# Replacements in a minibinder against a Rheinheimera DUF192 domain-containing protein

The target was a DUF192 domain-containing protein from Rheinheimera.

Target sequence: MLKDKALYRFSDELLLSHLWLPAGFWGRLRGLIGRPALQLSQGMLLANCHAVHMFFMRYRIDVVFIDKDFVITSTVSELAPFSWCSDAGASHTLELAAGAIAYMSLTVGQQLVVRDK

Starting binder sequence: GLFFFGMKVTPEERADIRRAARELLEALRQGKREEAARSFARLLGMDYDEFREETKPYLKEFLEEAERNYLQ

Co-folded model of the target and the binder:
């Protein structure tokens, strides 16, 4: 089961009206495999994860790595199928629609906030 | 190929992963690749036909990588 929360910039700006959190190792390993492409209002947060694998994916995504305080540590725009990326300094991984980083002006050092709906 | 490292797991999840990896790897060693793929789809919570279609180009590499990574 995926929990459905919301994501905000620390300034209270709403970024994602649907932030999905898979539970457990297997849910995080599946990630977006076999799911429709994310819309700009949607994202997936892989808790306790510092790497993303695009094996089994059919579309590009944007990836944002965040530390334990939910501060952005790095971003990867338009990660292609058959690619991977990681950030050893990250505690969590945020998967977004392709182009979302540019659309929301997400940059290293910004702090994000997850809230219940 | 992809790697399954980079995720932190609970002790309970680690035990489940070890059991699942042993079963998956045994199926692979017996040449039961279809059985292994069905088992892996169940672990991911995916319908098997959908899993096969999404993974068709990479299924062999994926199963071989699982074999390498989960019984060491």
């Amino acid at each position: 089961m995926l929990k459905d929360k919301a994501l905000y910039r620390f300034s209270d700006e709403l970024l994602l009206s649907h932030l999905w959190l898979p539970a457990g190792f297997w849910g995080r390993l599946r990630g977006l495999i076999g799911r429709p492409a994310l819309q700009l209002s949607q994202g997936m947060l892989l808790a306790n994860c510092h790497a993303v694998h695009m094996f089994f994916m059919r579309y590009r995504i944007d990836v944002v790595f965040i530390d334990k305080d939910f501060v952005i540590t790095s971003t990867v725009s338009e990660l292609a199928p058959f690619s991977w990326c990681s950030d050893a300094g990250a505690s969590h991984t945020l998967e977004l629609a392709a182009g979302a980083i540019a659309y929301m002006s997400l940059t290293v050092g910004q702090q994000l906030v997850v809230r219940d709906k | 190929g992809l790697f399954f490292f980079g995720m932190k797991v609970t002790p309970e999840e680690r035990a489940d992963i070890r059991r699942a990896a042993r079963e998956l790897l045994e199926a692979l060693r017996q040449g039961k690749r279809e059985e292994a793929a069905r088992s892996f789809a169940r672990l991911l919570g995916m319908d098997y036909d959908e899993f096969r279609e999404e993974t068709k180009p990479y299924l062999k590499e994926f199963l071989e990588e699982a074999e390498r990574n989960y019984l060491q």

All structures and binding effects were computed rather than measured, and may be mistaken.

(1) Upon replacement of phenylalanine 40 to histidine in binder helix 2, the complex was predicted to form far less readily. Phe40 had rested against target Leu29, whereas the variant could not be placed reliably on the target. A smaller, polar ring probably suited these nonpolar surroundings poorly. The starting design remained the incumbent.

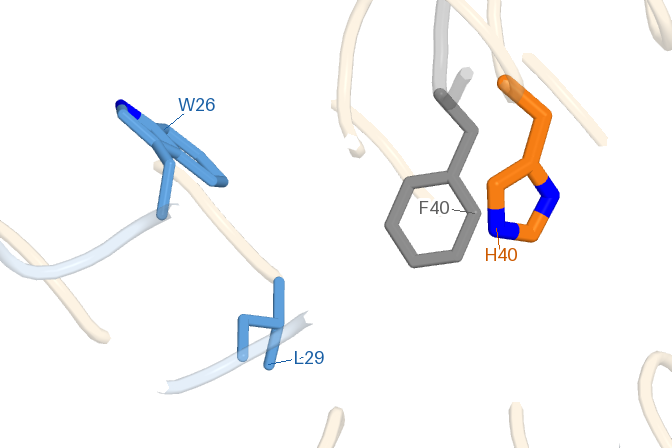
Phenylalanine 40 to histidine near target Trp26 and Leu29, with the old side chain gray, the new one orange and target residues blue. The close-ups each come from a single predicted structure, whose polar contacts are dashed; the text follows the consensus of the predictions, so the two can differ.

(2) The predicted effect of leucine 44 to threonine (binder helix 2) with glutamate 61 to valine (helix 3) was strongly favorable. Leu44 had lain against target Leu29 and Arg30, which the shorter threonine only grazed, and neither residue at 61 made a consistent contact. Elsewhere, binder Glu50 and Phe51 engaged target Arg58, while helix 3 lost contacts with target Phe56 and Phe82. The local contacts did not explain the gain. Both replacements entered the incumbent.

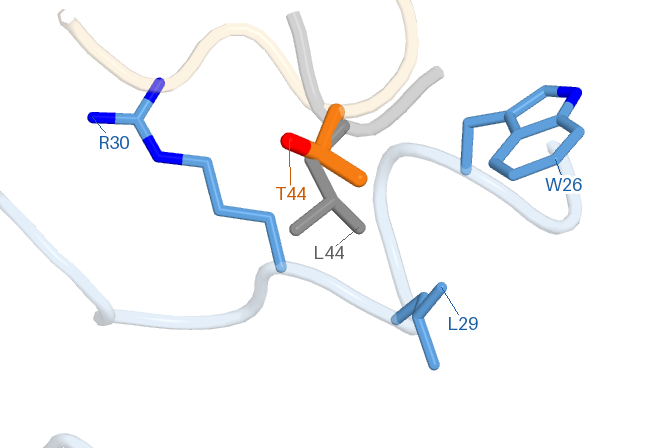
Leucine 44 to threonine, with target Trp26, Leu29 and Arg30.

(3) Phenylalanine 51 to histidine and tyrosine 58 to phenylalanine, both in binder helix 3, were expected to strengthen binding. His51 gave up contact with target Arg58 but hydrogen-bonded to the backbone of target Gly34. Phe58 lost the tyrosine's hydrogen bond to the target Leu29 backbone and its contact with His53, instead meeting Leu29 and Arg30 as well as Ile33 and Phe56. Binder Val61 and Phe62 also gained nonpolar contacts, suggesting a better-seated helix. The pair was carried forward.

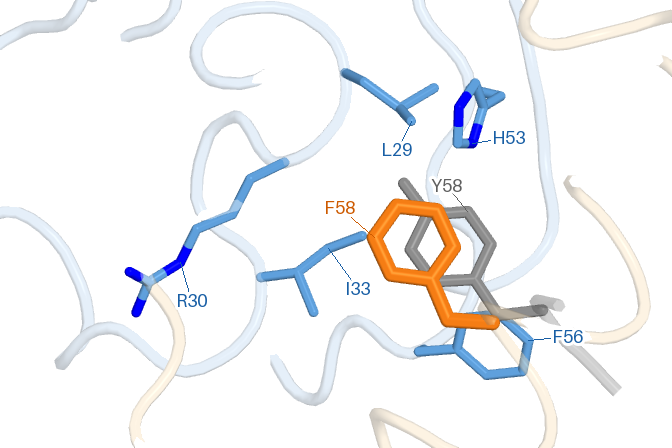
Tyrosine 58 to phenylalanine, with target Leu29, Arg30, Ile33, His53 and Phe56.

(4) Upon changing binder glycine 6 to glutamine, aspartate 16 to phenylalanine, glutamate 54 to methionine and phenylalanine 58 to valine, the modelled complex formed much less readily. No dependable binding arrangement emerged. In the incumbent, which was kept, loop residue Gly6 paired with the backbone of target His50, Asp16 hydrogen-bonded to target Trp26, Glu54 touched target Ile33, and Phe58 covered a largely nonpolar patch. Several supports may have been removed together.

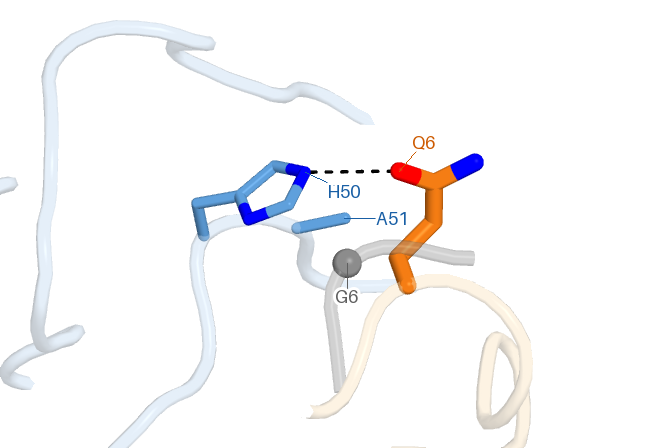
Glycine 6 to glutamine, with target His50 and Ala51.

(5) The computed effect of valine 9 to methionine (the binder's N-terminal loop) with isoleucine 17 to alanine (helix 1) was severely detrimental. Both original branched side chains had contacted target Phe25, and the variant's position on the target was uncertain. Alanine's short reach may have left that ring poorly covered, although methionine could also have contributed. Neither was retained.

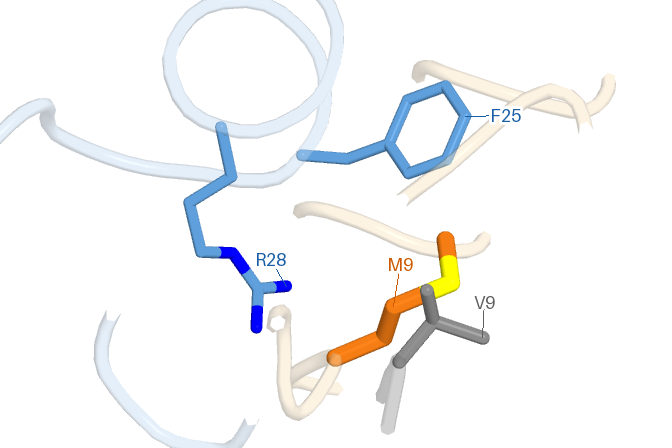
Valine 9 to methionine near target Phe25 and Arg28, with the variant overlaid on the incumbent's pose.

(6) Binder methionine 7, glutamate 13 and isoleucine 17, each to tyrosine, together with histidine 51 to threonine, were predicted to weaken binding greatly. No trustworthy complex was obtained. The residues replaced by tyrosine had all touched target Phe25, so the bulky rings plausibly crowded it. Tyrosine also could not reproduce the Glu13 salt bridge to target Arg28, and the histidine bonded to target Gly34 was gone. The incumbent stood.

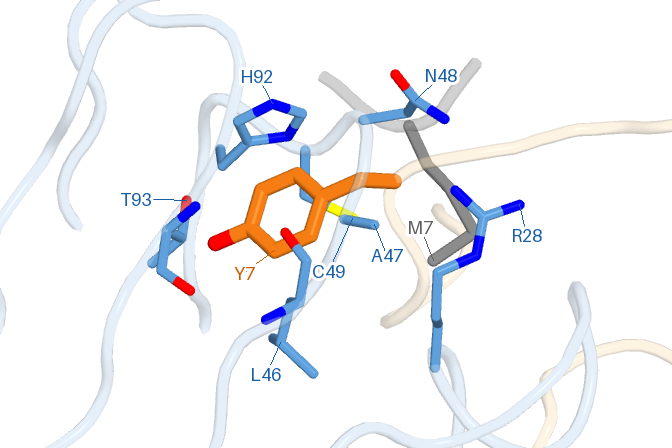
Methionine 7 to tyrosine near target Arg28, Asn48 and Cys49, with the variant overlaid on the incumbent's pose.

(7) Upon changing binder phenylalanine 3 to histidine, glutamate 13 to arginine, alanine 20 to threonine and phenylalanine 40 to methionine, the complex was computed to form far less readily. Its geometry could not be assigned with confidence. Both phenylalanines had contacted target Leu29, and Ala20 had sat against target Trp26. Arginine at 13 would face target Arg28 with a like charge, one possible cause among several. The variant was discarded.

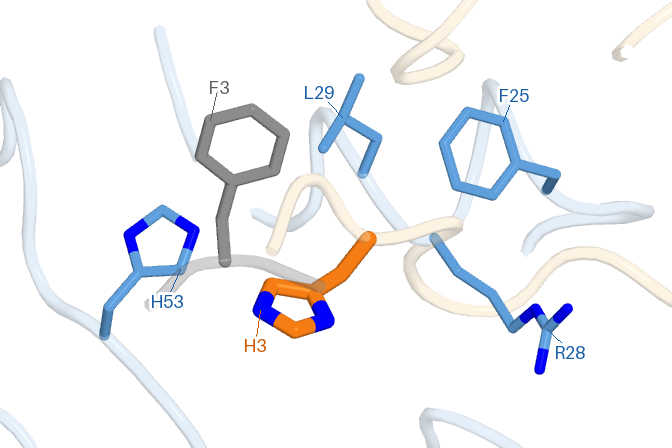
Phenylalanine 3 to histidine near target Phe25, Arg28, Leu29 and His53, with the variant overlaid on the incumbent's pose.

(8) The modelled effect of leucine 43 to arginine, in binder helix 2, was favorable. Both side chains lay against target Trp26, but arginine can offer an indole ring a positive charge as well as an aliphatic stem, which may explain the gain. Binder Phe3, Lys8 and Glu54 also acquired contacts with target His50, Asn48 and Phe56, respectively. This variant became the incumbent.

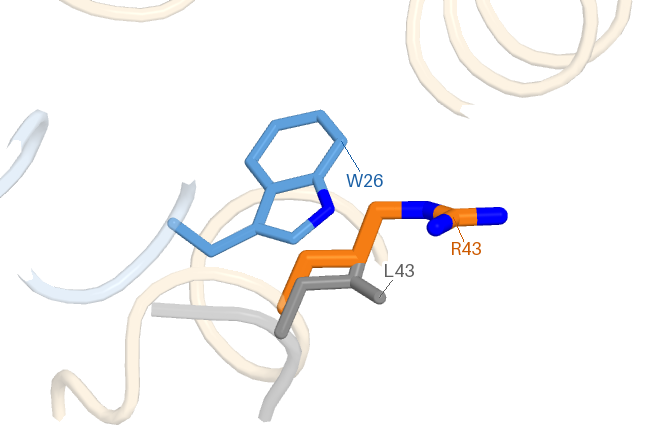
Leucine 43 to arginine, with target Trp26.

(9) Phenylalanine 3 to tyrosine, methionine 7 to isoleucine and lysine 8 to arginine in the binder's N-terminal loop, with glutamate 54 to leucine in helix 3, were expected to strengthen binding. Tyr3 stayed against target His50, and Ile7 against target Phe25, Arg28, Leu29 and Cys49. Arg8 kept the backbone pairing with target Asn48 but lost a backbone bond to Arg28. Leu54 exchanged a salt bridge with target Arg58 for contact with Ile33, while still touching Phe56. Better nonpolar complementarity was a plausible but unisolated cause. All were carried forward.

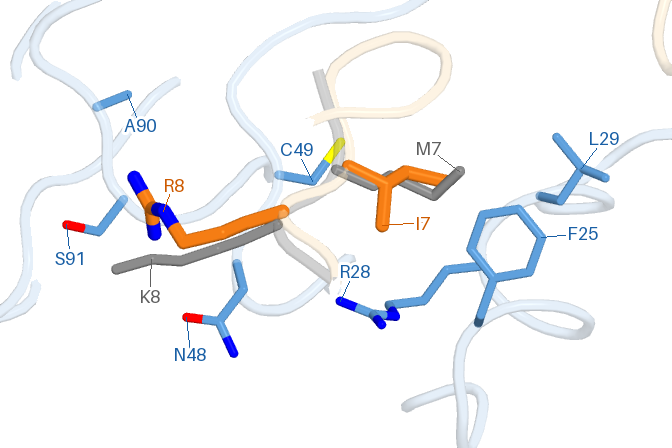
Methionine 7 to isoleucine and lysine 8 to arginine, with target Phe25, Arg28, Leu29, Asn48 and Cys49.

(10) Upon replacement of binder arginine 8 to proline, the predicted complex formed much less readily. The backbone pairing with target Asn48 disappeared, as did the bond from binder Gly6 to target His50, and the binder's first residues made new contacts instead. Proline lacks an amide hydrogen and restricts the backbone, so it probably disrupted a loop arrangement that both lysine and arginine supported. Arg8 was kept.

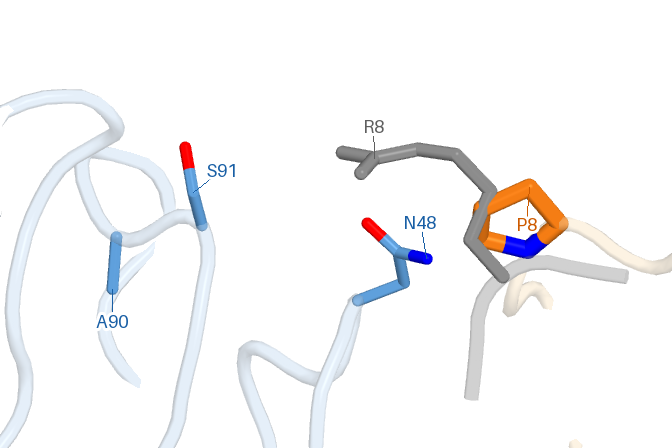
Arginine 8 to proline, with target Asn48, Ala90 and Ser91.

(11) The predicted effect of isoleucine 17 to threonine, in binder helix 1, was detrimental. Threonine still touched target Phe25, while a contact with target Leu29 passed from binder Phe4 to Phe40. The smaller, hydroxyl-bearing side chain presumably made a poorer partner for the aromatic ring. The incumbent was unchanged.

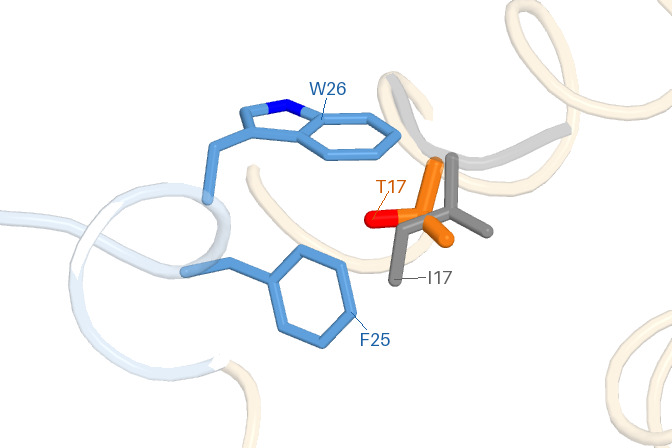
Isoleucine 17 to threonine, with target Phe25 and Trp26.

(12) Binder phenylalanine 5 to glutamine, glycine 6 to tyrosine, isoleucine 7 to aspartate and phenylalanine 58 to leucine were expected to weaken binding sharply. The binder shifted on the target. Gln5 left target His53 and hydrogen-bonded to Asn48 and His50, but Tyr6 and Asp7 found no lasting partners, and binder Arg8 lost its backbone pairing. Leu58 retained only target Ile33 and Phe56. The new polar bonds apparently could not offset the lost pairing and nonpolar burial, and the variant was dropped.

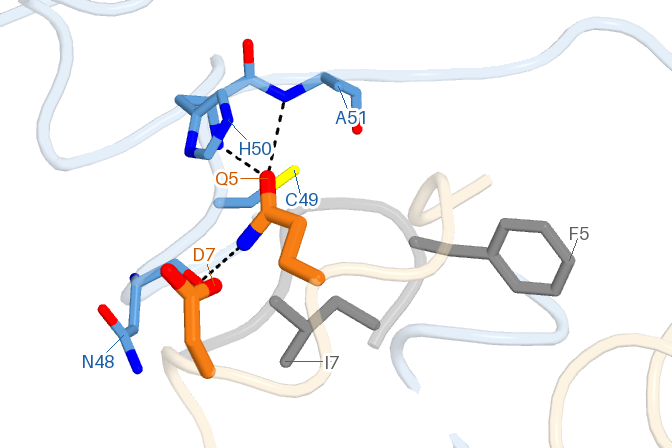
Phenylalanine 5 to glutamine and isoleucine 7 to aspartate near target Asn48, Cys49, His50 and Ala51, with the old binder overlaid on the new pose.

(13) Upon changing binder tyrosine 3 to glutamine, arginine 8 to lysine, phenylalanine 58 to histidine and valine 61 to leucine, the modelled complex formed less readily. Gln3 hydrogen-bonded to target His50 in place of the ring contact, Lys8 regained the backbone bond to target Arg28, and Leu61 reached target Phe55 as well as Phe56. His58 lost target Arg30 and brought polarity to the Leu29, Ile33 and Phe56 patch, which may have outweighed those additions. None was adopted.

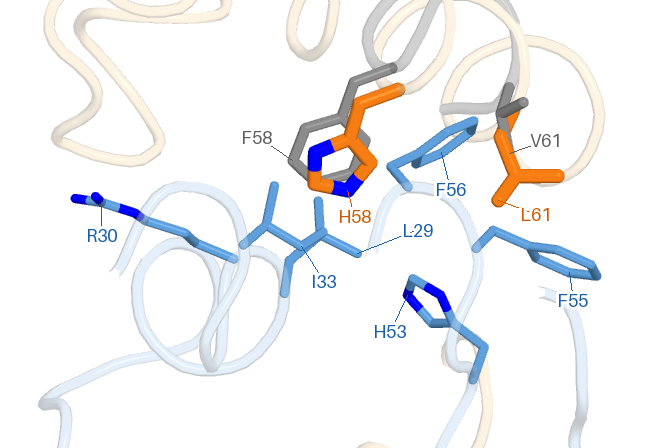
Phenylalanine 58 to histidine and valine 61 to leucine, with target Leu29, Arg30, Ile33, Phe55 and Phe56.

(14) The computed effect of phenylalanine 4 to asparagine with methionine 46 to arginine, both in binder loops, was strongly detrimental. Asn4 did not maintain the ring's contacts with target Phe25 and Leu29. Arg46 lost methionine's contact with target Ile33 and placed a positive charge beside target Arg30. Lost burial, repulsion or both could account for the result. The incumbent was retained.

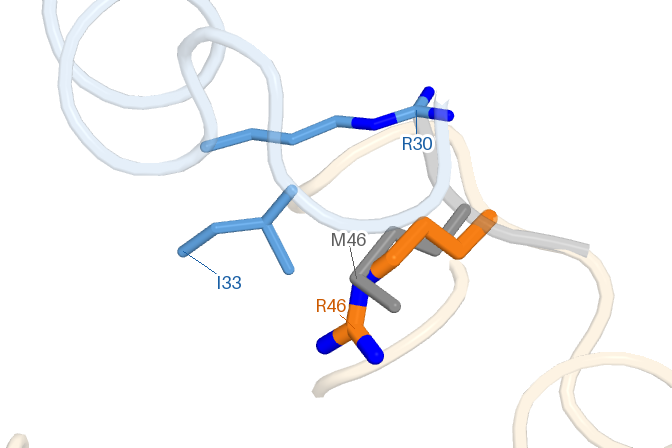
Methionine 46 to arginine, with target Arg30 and Ile33.

(15) Binder isoleucine 7 to phenylalanine with phenylalanine 40 to methionine was predicted to weaken binding considerably. Phe7 touched target Arg28 and Cys49 but no longer Phe25 or Leu29, suggesting that a rigid ring fitted this site less well than an aliphatic chain. Met40 contacted target Trp26, which Phe40 had only skirted, but its separate effect was unknown. Neither replacement was kept.

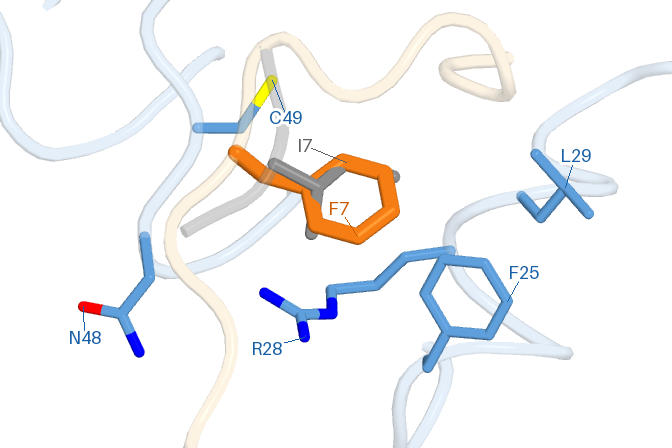
Isoleucine 7 to phenylalanine, with target Phe25, Arg28, Leu29, Asn48 and Cys49.

(16) Upon changing binder phenylalanine 4 to leucine and proline 57 to valine, the complex was predicted to form less readily. Leu4 kept target Phe25 but lost Leu29, while Val57 in helix 3 touched target Phe56 as proline had. The shorter reach at position 4 was the more visible difference, though an altered helix could also have mattered. The incumbent stood.

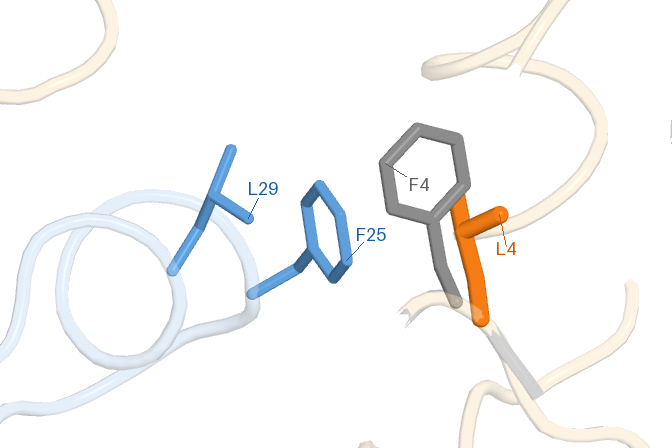
Phenylalanine 4 to leucine, with target Phe25 and Leu29.

(17) The modelled effect of glutamate 13 to alanine with isoleucine 17 to methionine, both in binder helix 1, was detrimental. Ala13 lost the salt bridge to target Arg28 and scarcely reached Phe25. Met17 contacted target Trp26 in addition to Phe25, which apparently did not compensate. The variant was set aside.

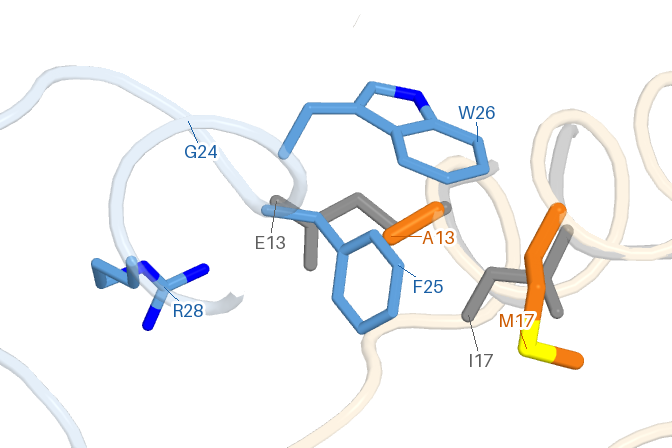
Glutamate 13 to alanine and isoleucine 17 to methionine, with target Gly24, Phe25, Trp26 and Arg28.

(18) Binder valine 9 to leucine with threonine 44 to leucine was expected to leave binding essentially unchanged. Leu9 kept target Phe25, and Leu44 restored contacts with target Leu29 and Arg30, while binder Leu54 and Phe58 lost target Phe56 and Arg30, respectively. These changes may have cancelled. The result also cautioned against crediting threonine alone for the gain in variant 2. The incumbent was kept.

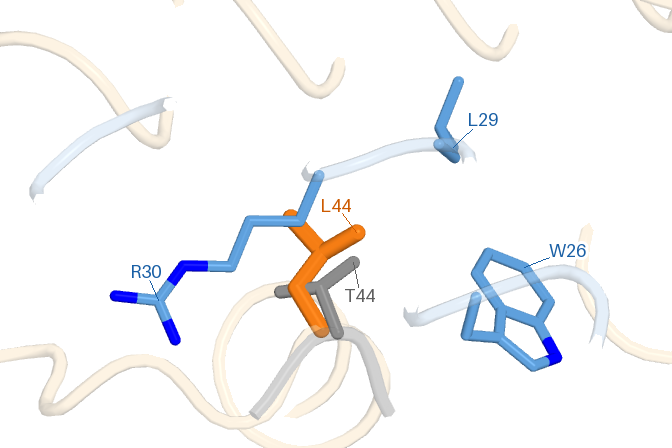
Threonine 44 to leucine, with target Trp26, Leu29 and Arg30.

(19) Upon changing phenylalanines 58 and 62 to tyrosine in binder helix 3, the computed complex formed less readily. Tyr58 recovered the hydrogen bond to the target Leu29 backbone and the contact with His53, but lost Arg30. Tyr62 met target Phe25, Trp26 and Leu29 as before. Burying hydroxyl groups on this nonpolar surface may have cost more than the bond returned. Neither was adopted.

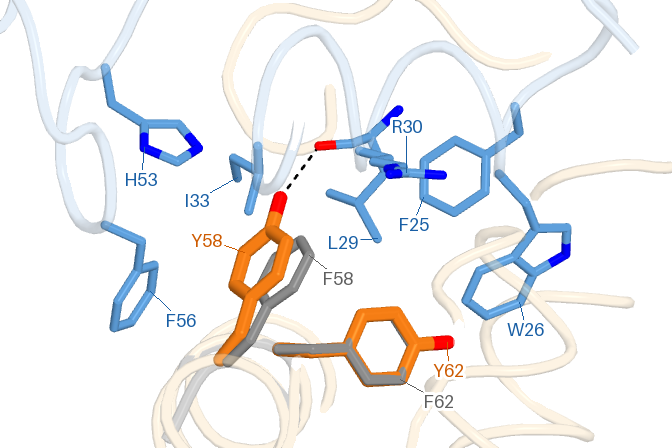
Phenylalanines 58 and 62 to tyrosine, with target Phe25, Trp26, Leu29, Ile33, His53 and Phe56.

Variant 9 was the best design overall, with a confidently modelled interface and much stronger predicted binding than the start. It had accumulated Tyr3, Ile7, Arg8, Arg43, Thr44, His51, Leu54, Phe58 and Val61.

Final binder sequence: GLYFFGIRVTPEERADIRRAARELLEALRQGKREEAARSFARRTGMDYDEHRELTKPFLKVFLEEAERNYLQ

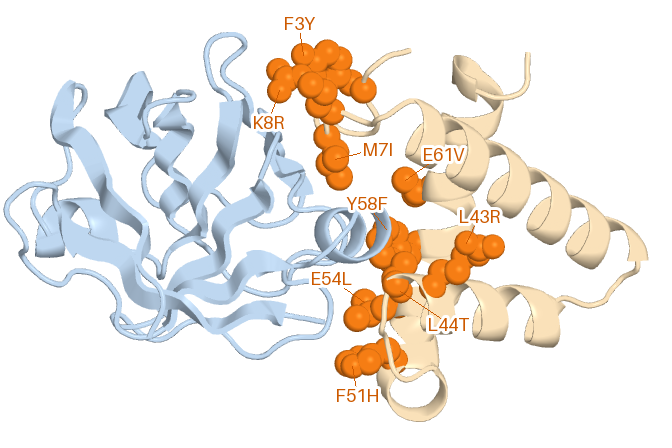
The whole final complex, with the target pale blue, the binder pale orange and side chains differing from the start shown as orange spheres.

The predictions favored nonpolar coverage of the target helix bearing Phe25, Trp26 and Leu29, supplied by binder Phe4, Phe62 and aliphatic side chains at 7, 9 and 17. They also favored covering target Ile33 and Phe56, with binder Met46, Leu54, Phe58 and Val61 sharing that surface. Around these patches, the preferred design had Glu13 opposite target Arg28, Asp16 and Arg43 at target Trp26, and His51 bonded to the target Gly34 backbone. Its N-terminal loop paired backbone to backbone with target His50 and Asn48 through Gly6 and Arg8.

The predictions disfavored proline at binder position 8, threonine at 17 and histidine at 40, each tested alone. On the weaker evidence of combined replacements, they also disfavored replacing Gly6 or Glu13, rings or charge at 7, smaller or more polar side chains at 4 and 58, and a positive charge at 46 beside target Arg30.